Interviewer: What is the target, and where does the binder sit?

Designer: It is SrrA, a transcriptional regulator from Staphylococcus that helps the cell adjust to changes in oxygen; the chain here may be only one of its domains. The site has two characters. One part is aromatic, with H31, Y32, F34 and Y35 in a loop that runs on to G36 and D37. The other is largely basic, with R39, K46, R47 and K51 on helices, plus a stretch near the start of the chain, T2 to E5. The binder is a 94-residue minibinder that lays two helices across both.

Interviewer: Here are the two starting sequences.
Target: MTPKEYELLIYLAKTPNKVFDREQLLKEVWHYEFYGDLRTVDTHVKRLREKLNRVSSEAAHMIQTVWGVGYKFEVKSNDEPAK
Starting binder: SNAKVLRAFAKQLFSELLDLEEKVEKRFGNIGPFEELSDRLFELIRIIVVHPEKIEEAIKDLDKIREELAKYSEEPRKEFSDFIDRIMELARLN

In silico complex, binder last:
Amino acid sequence: MTPKEYELLIYLAKTPNKVFDREQLLKEVWHYEFYGDLRTVDTHVKRLREKLNRVSSEAAHMIQTVWGVGYKFEVKSNDEPAK
Amino acid sequence: SNAKVLRAFAKQLFSELLDLEEKVEKRFGNIGPFEELSDRLFELIRIIVVHPEKIEEAIKDLDKIREELAKYSEEPRKEFSDFIDRIMELARLN
């Protein structure tokens, strides 16, 4: 897992069940403001999911696409999402 | 300084790097050892735009990456090296 893939995972996991759009993820994980390419986020989510899937399908499915909106880290019922 | 010009050029370079990654992935089935190199290049482009006081450091890092590329005999080595030259152009605009 590359350092950036790890940063993306940790960023999403810190606020479970919150949907972050690609522009927010570029800004917060890559620190790009108005000059990044949104495909960067999609590429890293794809690679992160592939690497999590080597651990288990359940791990890979924790990173969810919310179509038309963005991405989230889904926690089923262990703890409540951040308040 | 020409912050809008630098941002526009950097945005173009980010897109070009993603296109290069896709090209490598299509040809070789994966991006392989270039994943971390590509992330380093993304970061250096950002540094050049956001932290102009670190440009000399960024140029040294780009030269170091070019030297690391020399150990690869694959065609992606040349394309990444040519891309580094374009990042050097961004640094000169500052």
How far can we trust what follows?

Designer: The structures and the effects on binding are all computed, so treat them as a model's reasonable guesses, not as measurements.

Interviewer: The first candidate joins two swaps on the binder's helix 1, R7->E/K11->N. Ranked against the running best, which is predicted to bind more strongly?

Designer: Neither; they look equivalent, so the starting design stays the running best. Binder R7 and K11 both pack on target Y35. E7 loses steady contact, while N11 keeps the packing and adds a hydrogen bond to the backbone of target G36. The gain at 11 may offset the loss at 7, but the pair can't be separated.

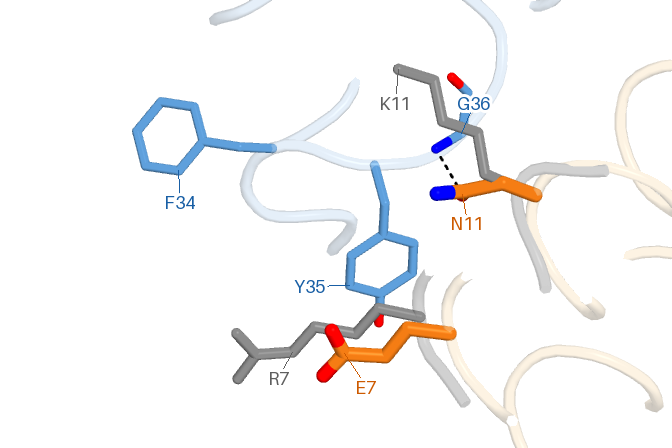
Binder swaps R7->E and K11->N beside target F34, Y35 and G36, with old side chains gray, new ones orange and target residues blue. Only one of the repeated predictions is pictured each time, with dashes for its possible hydrogen bonds; the discussion ignores those that don't recur across predictions.

Interviewer: Next, I31->D/R46->Y. Relative to the running best, is it expected to raise or lower binding?

Designer: Neither; predicted binding is about unchanged, and the running best stays. Binder I31, in the loop between the helices, packs on target R47, and D31 loses that contact. On helix 2, R46 packs on target Y32; Y46 still does, and reaches H31 too. An aromatic side chain plausibly suits this aromatic patch, which may balance the loss at 31.

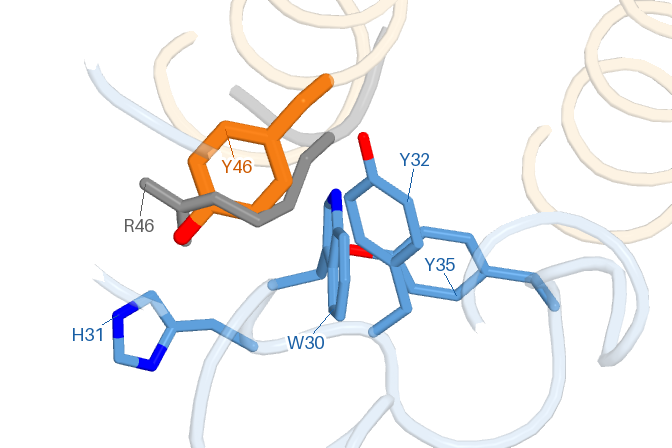
Binder swap R46->Y beside target W30, H31, Y32 and Y35.

Interviewer: Then F42->E/Y72->F. Is this candidate predicted to be an upgrade or a downgrade?

Designer: Neither; the model calls it a sideways move, and the running best stays. Binder F42, on helix 2, packs on target Y32. E42 gives that up for a hydrogen bond to target T40, so one kind of contact seems to replace another. Binder residue 72 has no steady target contact before or after.

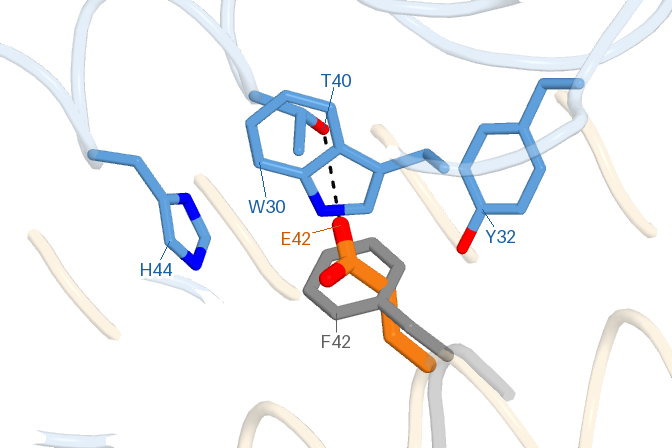
Binder swap F42->E beside target W30, Y32, T40 and H44.

Interviewer: If we make E36->D/D39->F, do we lose predicted affinity?

Designer: Yes, affinity is predicted to fall, and the running best stays. On the binder's helix 2, D39 hydrogen-bonds to target T2 and H44, while E36 only brushes T2 and P3. The new side chains are not placed reliably, so the old contacts are the better guide. Phenylalanine can't make the side-chain hydrogen bonds that D39 makes, a likely part of the drop, though D36 may contribute.

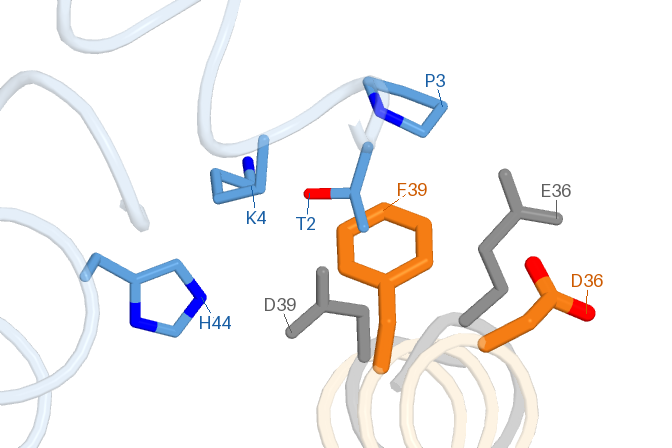
Binder swaps E36->D and D39->F beside target T2, P3, K4 and H44.

Interviewer: S15->R/E35->L against the running best: which is predicted to bind more strongly?

Designer: The running best does, and it stays. Binder S15, on helix 1, hydrogen-bonds to target D37 and R39. E35, on helix 2, forms a salt bridge with target K51 and packs on T2, although it also sits near E5, a like charge. The modelled pose of the new side chains is uncertain. Leucine has no charge to offer K51, and R15 would bring a positive charge towards R39; either could hurt.

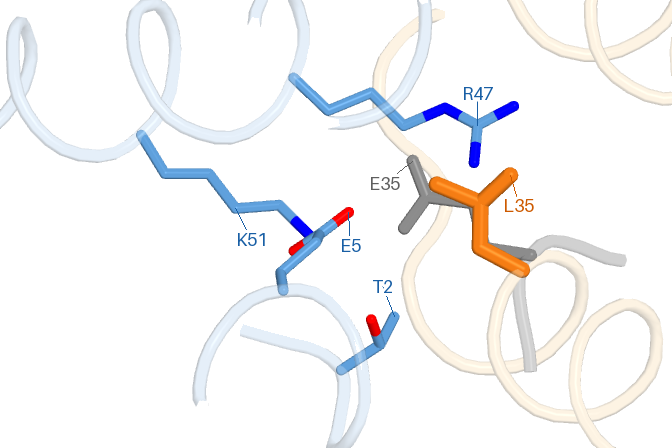
Binder swap E35->L beside target T2, E5, R47 and K51.

Interviewer: R46->M comes alone. Is it expected to raise or lower binding?

Designer: The prediction is that it lowers binding, so the running best is unchanged. Binder R46 packs on target Y32, and the model can't place M46 with confidence. The contacts don't explain this one. Losing the positive charge is not enough of a reason, since the uncharged Y46 came out level, albeit with a partner swap.

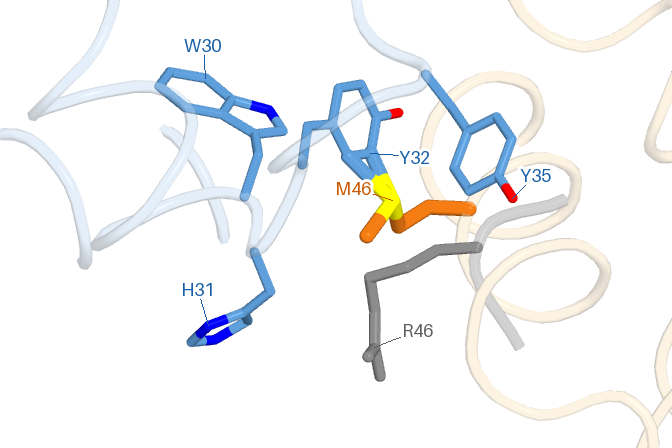
Binder swap R46->M beside target W30, H31, Y32 and Y35.

Interviewer: K11->D/R46->Q: a predicted upgrade or downgrade?

Designer: Neither; it is predicted to be a sideways move, and the running best stays. D11 makes only light contact with target F34, Y35 and G36, where K11 packs on Y35. Q46 keeps the packing on Y32, adds F34, and hydrogen-bonds to the backbone of H31. Around them, binder F14, V49 and V50 now pack on F34, while R7 and F14 leave Y35. Gains and losses seem to cancel.

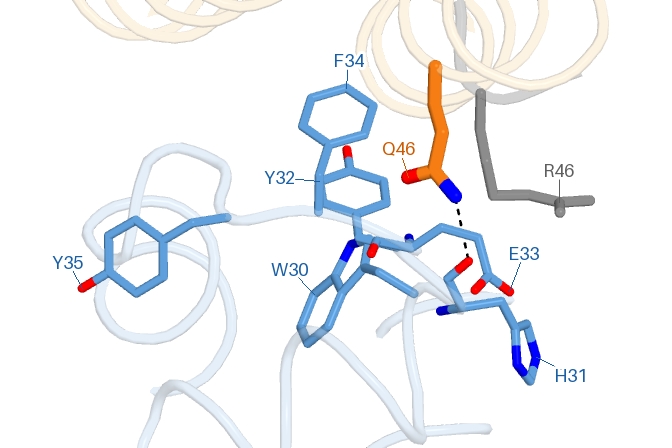
Binder swap R46->Q beside target W30, H31, Y32, E33, F34 and Y35.

Interviewer: If we make D19->S/E35->R, do we lose predicted affinity?

Designer: Yes, the prediction is a loss, and the running best stays. Binder D19 forms a salt bridge with target R39, and E35 forms one with K51. Neither replacement is placed confidently, but serine has no charge for R39, and arginine would repel K51. Removing two acids that face basic residues is a reasonable explanation, without saying which matters more.

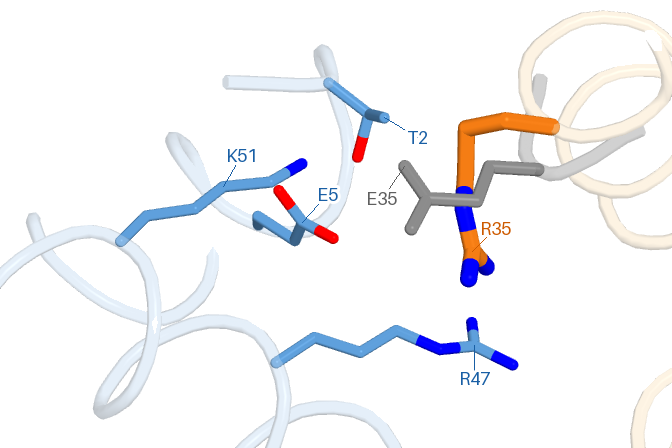
Binder swap E35->R beside target T2, E5, R47 and K51.

Interviewer: F14->I/E35->D against the running best: which is predicted to be stronger?

Designer: The variant is, and it becomes the running best. D35 keeps everything E35 has: packing on target T2, the salt bridge with K51 and the like charge near E5. I14 packs only on Y32, where F14 also reaches Y35 and G36. Elsewhere, binder R7 shifts from Y35 to F34, and D39 gains a salt bridge with R47. That new bridge may help, but the contacts don't show which swap earns the gain.

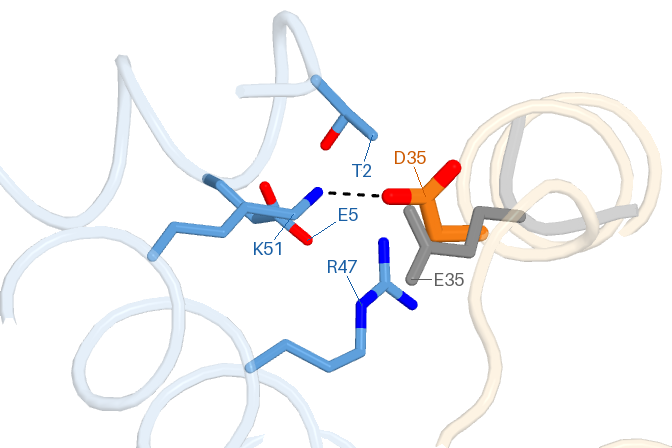
Binder swap E35->D beside target T2, E5, R47 and K51.

Interviewer: On that new background, D39->E/F42->L. Is it expected to raise or lower binding?

Designer: Binding is predicted to rise, and by a large margin; this is the new running best. E39 keeps D39's hydrogen bonds to target T2 and H44, adds one to the backbone of K4, and packs on T2, K4 and H44. It gives up the salt bridge with R47, but binder E25 picks one up. L42 packs on Y32, which F42 only grazes in this background, and its backbone hydrogen-bonds to Y32. Glutamate's extra length probably helps it reach more, but the two swaps share the credit.

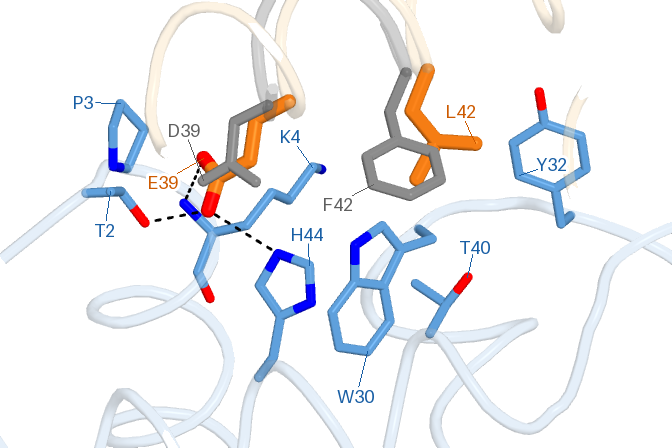
Binder swaps D39->E and F42->L beside target T2, P3, K4, W30, Y32, T40 and H44.

Interviewer: E25->T, on helix 1: a predicted upgrade or downgrade?

Designer: A downgrade, and a large one by prediction, so the running best stays. Binder E25 forms salt bridges with target K46 and R47. T25 has no steady contact with the target. Binder D35 turns to R47 instead, but loses its packing on T2. With a single swap, the likely reason is clear: an uncharged side chain can't answer two basic ones.

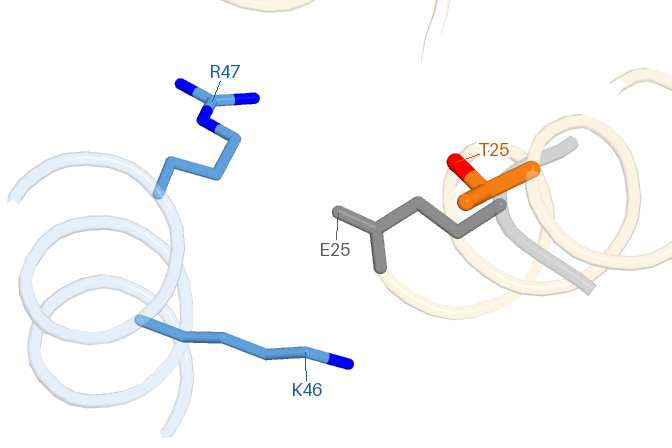
Binder swap E25->T beside target K46 and R47.

Interviewer: What about E25->F, with more bulk? Do we lose predicted affinity?

Designer: Yes, and the predicted loss is again large; the running best stays. F25 only skims target K46, and both salt bridges are gone. Binder D35 again picks up R47, without rescuing the design. Size doesn't appear to stand in for negative charge here.

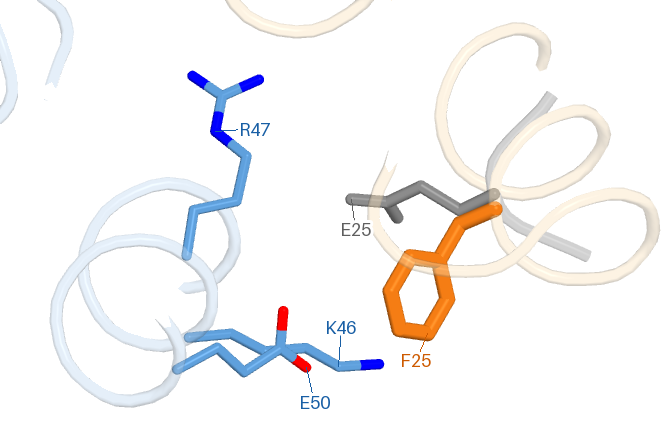
Binder swap E25->F beside target K46, R47 and E50.

Interviewer: V50->E, near the end of the binder's helix 2. Ranked against the running best, which is predicted to bind more strongly?

Designer: The variant, so it is carried forward as the running best. Binder V50 hardly meets target Y35, whereas E50 packs on it and hydrogen-bonds to it. Binder R7 loses F34 and I14 loses D37, yet the predicted balance is still favorable. A polar side chain that can bond with the tyrosine is the probable reason.

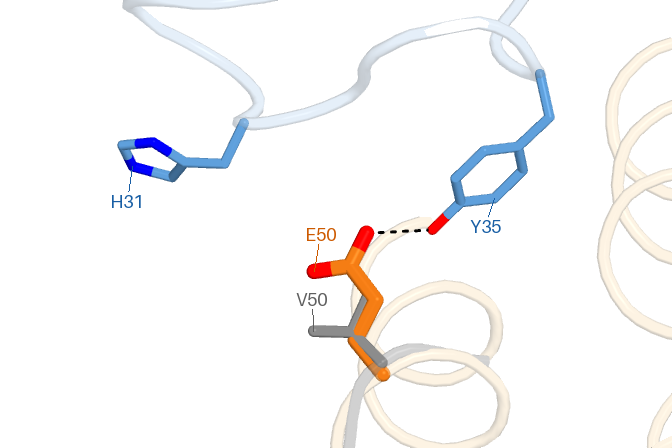
Binder swap V50->E beside target H31 and Y35.

Interviewer: L18->Q, on helix 1. Is it expected to raise or lower binding?

Designer: Binding is expected to drop, and the running best stays. Q18 keeps L18's packing on target D37 and R39 and even gains a hydrogen bond to T43. Binder E22 also gains a salt bridge with R39. Against that, the hydrogen bond from binder R46's backbone to Y32 goes, as does V49's packing on Y35. Those losses may outweigh the gains, but the contacts don't settle it.

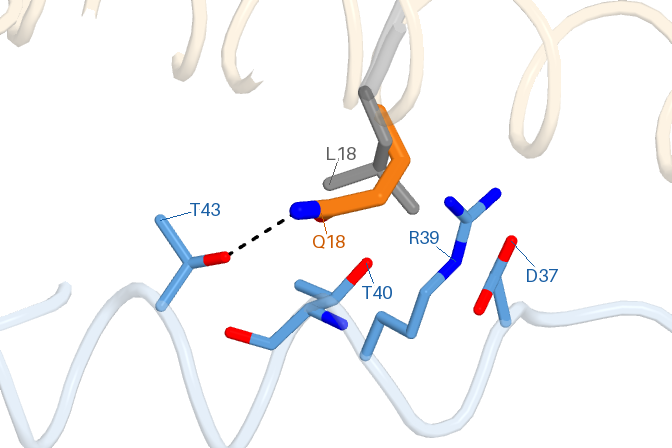
Binder swap L18->Q beside target D37, R39, T40 and T43.

Interviewer: A10->I, also on helix 1: a predicted upgrade or downgrade?

Designer: A downgrade, with a large predicted drop; the running best stays. Binder A10 packs on target Y35, and so does I10. But binder R7 loses Y35, L42 loses Y32, and R46 loses its backbone hydrogen bond to Y32. The larger side chain probably disturbs its neighbors in a tight spot.

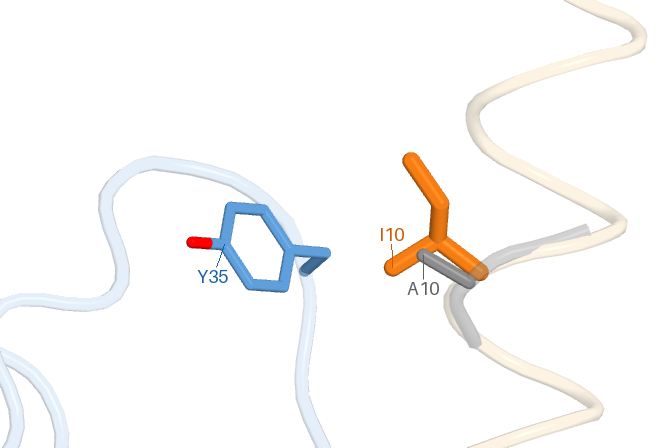
Binder swap A10->I beside target Y35.

Interviewer: If we make L18->V/E25->D, do we lose predicted affinity?

Designer: Yes, affinity is predicted to fall, and the running best stays. V18 packs on the same target residues as L18, D37 and R39. D25 keeps the salt bridge with K46 but loses the one with R47, and now sits near the target's own E50, a like charge. The shorter acid's lost bridge may be part of the drop, though the pair can't prove it.

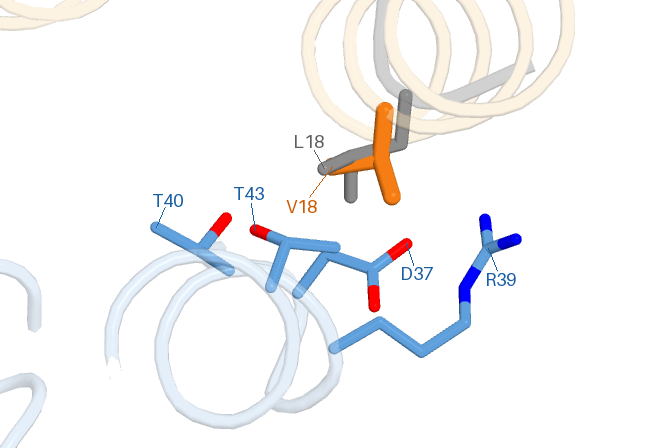
Binder swap L18->V beside target D37, R39, T40 and T43.

Interviewer: So where does the design end up?

Designer: The best design overall is the starting binder with F14->I, E35->D, D39->E, F42->L and V50->E, and it is predicted to bind far more strongly than the start.
Final binder: SNAKVLRAFAKQLISELLDLEEKVEKRFGNIGPFDELSERLLELIRIIVEHPEKIEEAIKDLDKIREELAKYSEEPRKEFSDFIDRIMELARLN

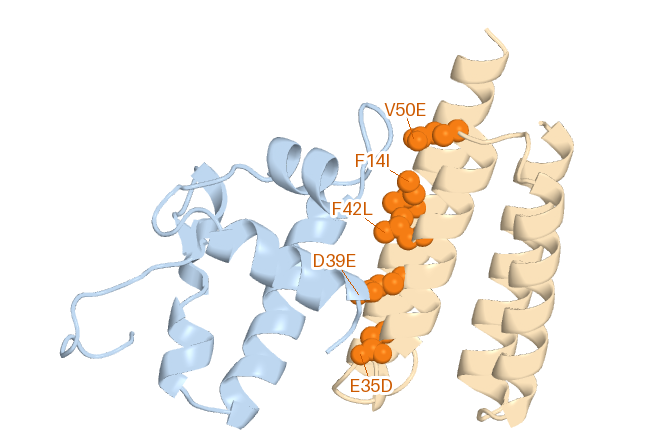
The whole final complex, target pale blue and binder pale orange, with the side chains that differ from the start as orange spheres.

Interviewer: What does this target want from a binder?

Designer: The predictions favor acids facing its basic helices. Binder position 25 is the clearest case: glutamate bridges K46 and R47, threonine and phenylalanine each carry a large predicted cost alone, and aspartate comes out worse alongside L18->V. Position 35 seems to want an acid for K51, since aspartate sits in a winning pair and leucine and arginine in losing ones. Aspartate at 19, facing R39, looks worth keeping, on paired evidence only.

At 39, the favored side chain is an acid long enough to reach T2, K4 and H44; phenylalanine there belongs to a losing pair. Around Y32 and Y35, the predictions favor a close but uncrowded fit: alanine at 10, and glutamate at 50 to bond with Y35. Leucine at 18, against D37 and R39, also looks worth keeping. Isoleucine at 14 and leucine at 42 come from winning pairs, so their own shares are unknown. Positions 11 and 46 look more tolerant, although methionine at 46 does poorly.

What to avoid, as the predictions have it, is neutralizing the acids that face basic residues, adding bulk at 10, or judging a swap by its contact list alone: Q18 gains a hydrogen bond and is still predicted to be worse.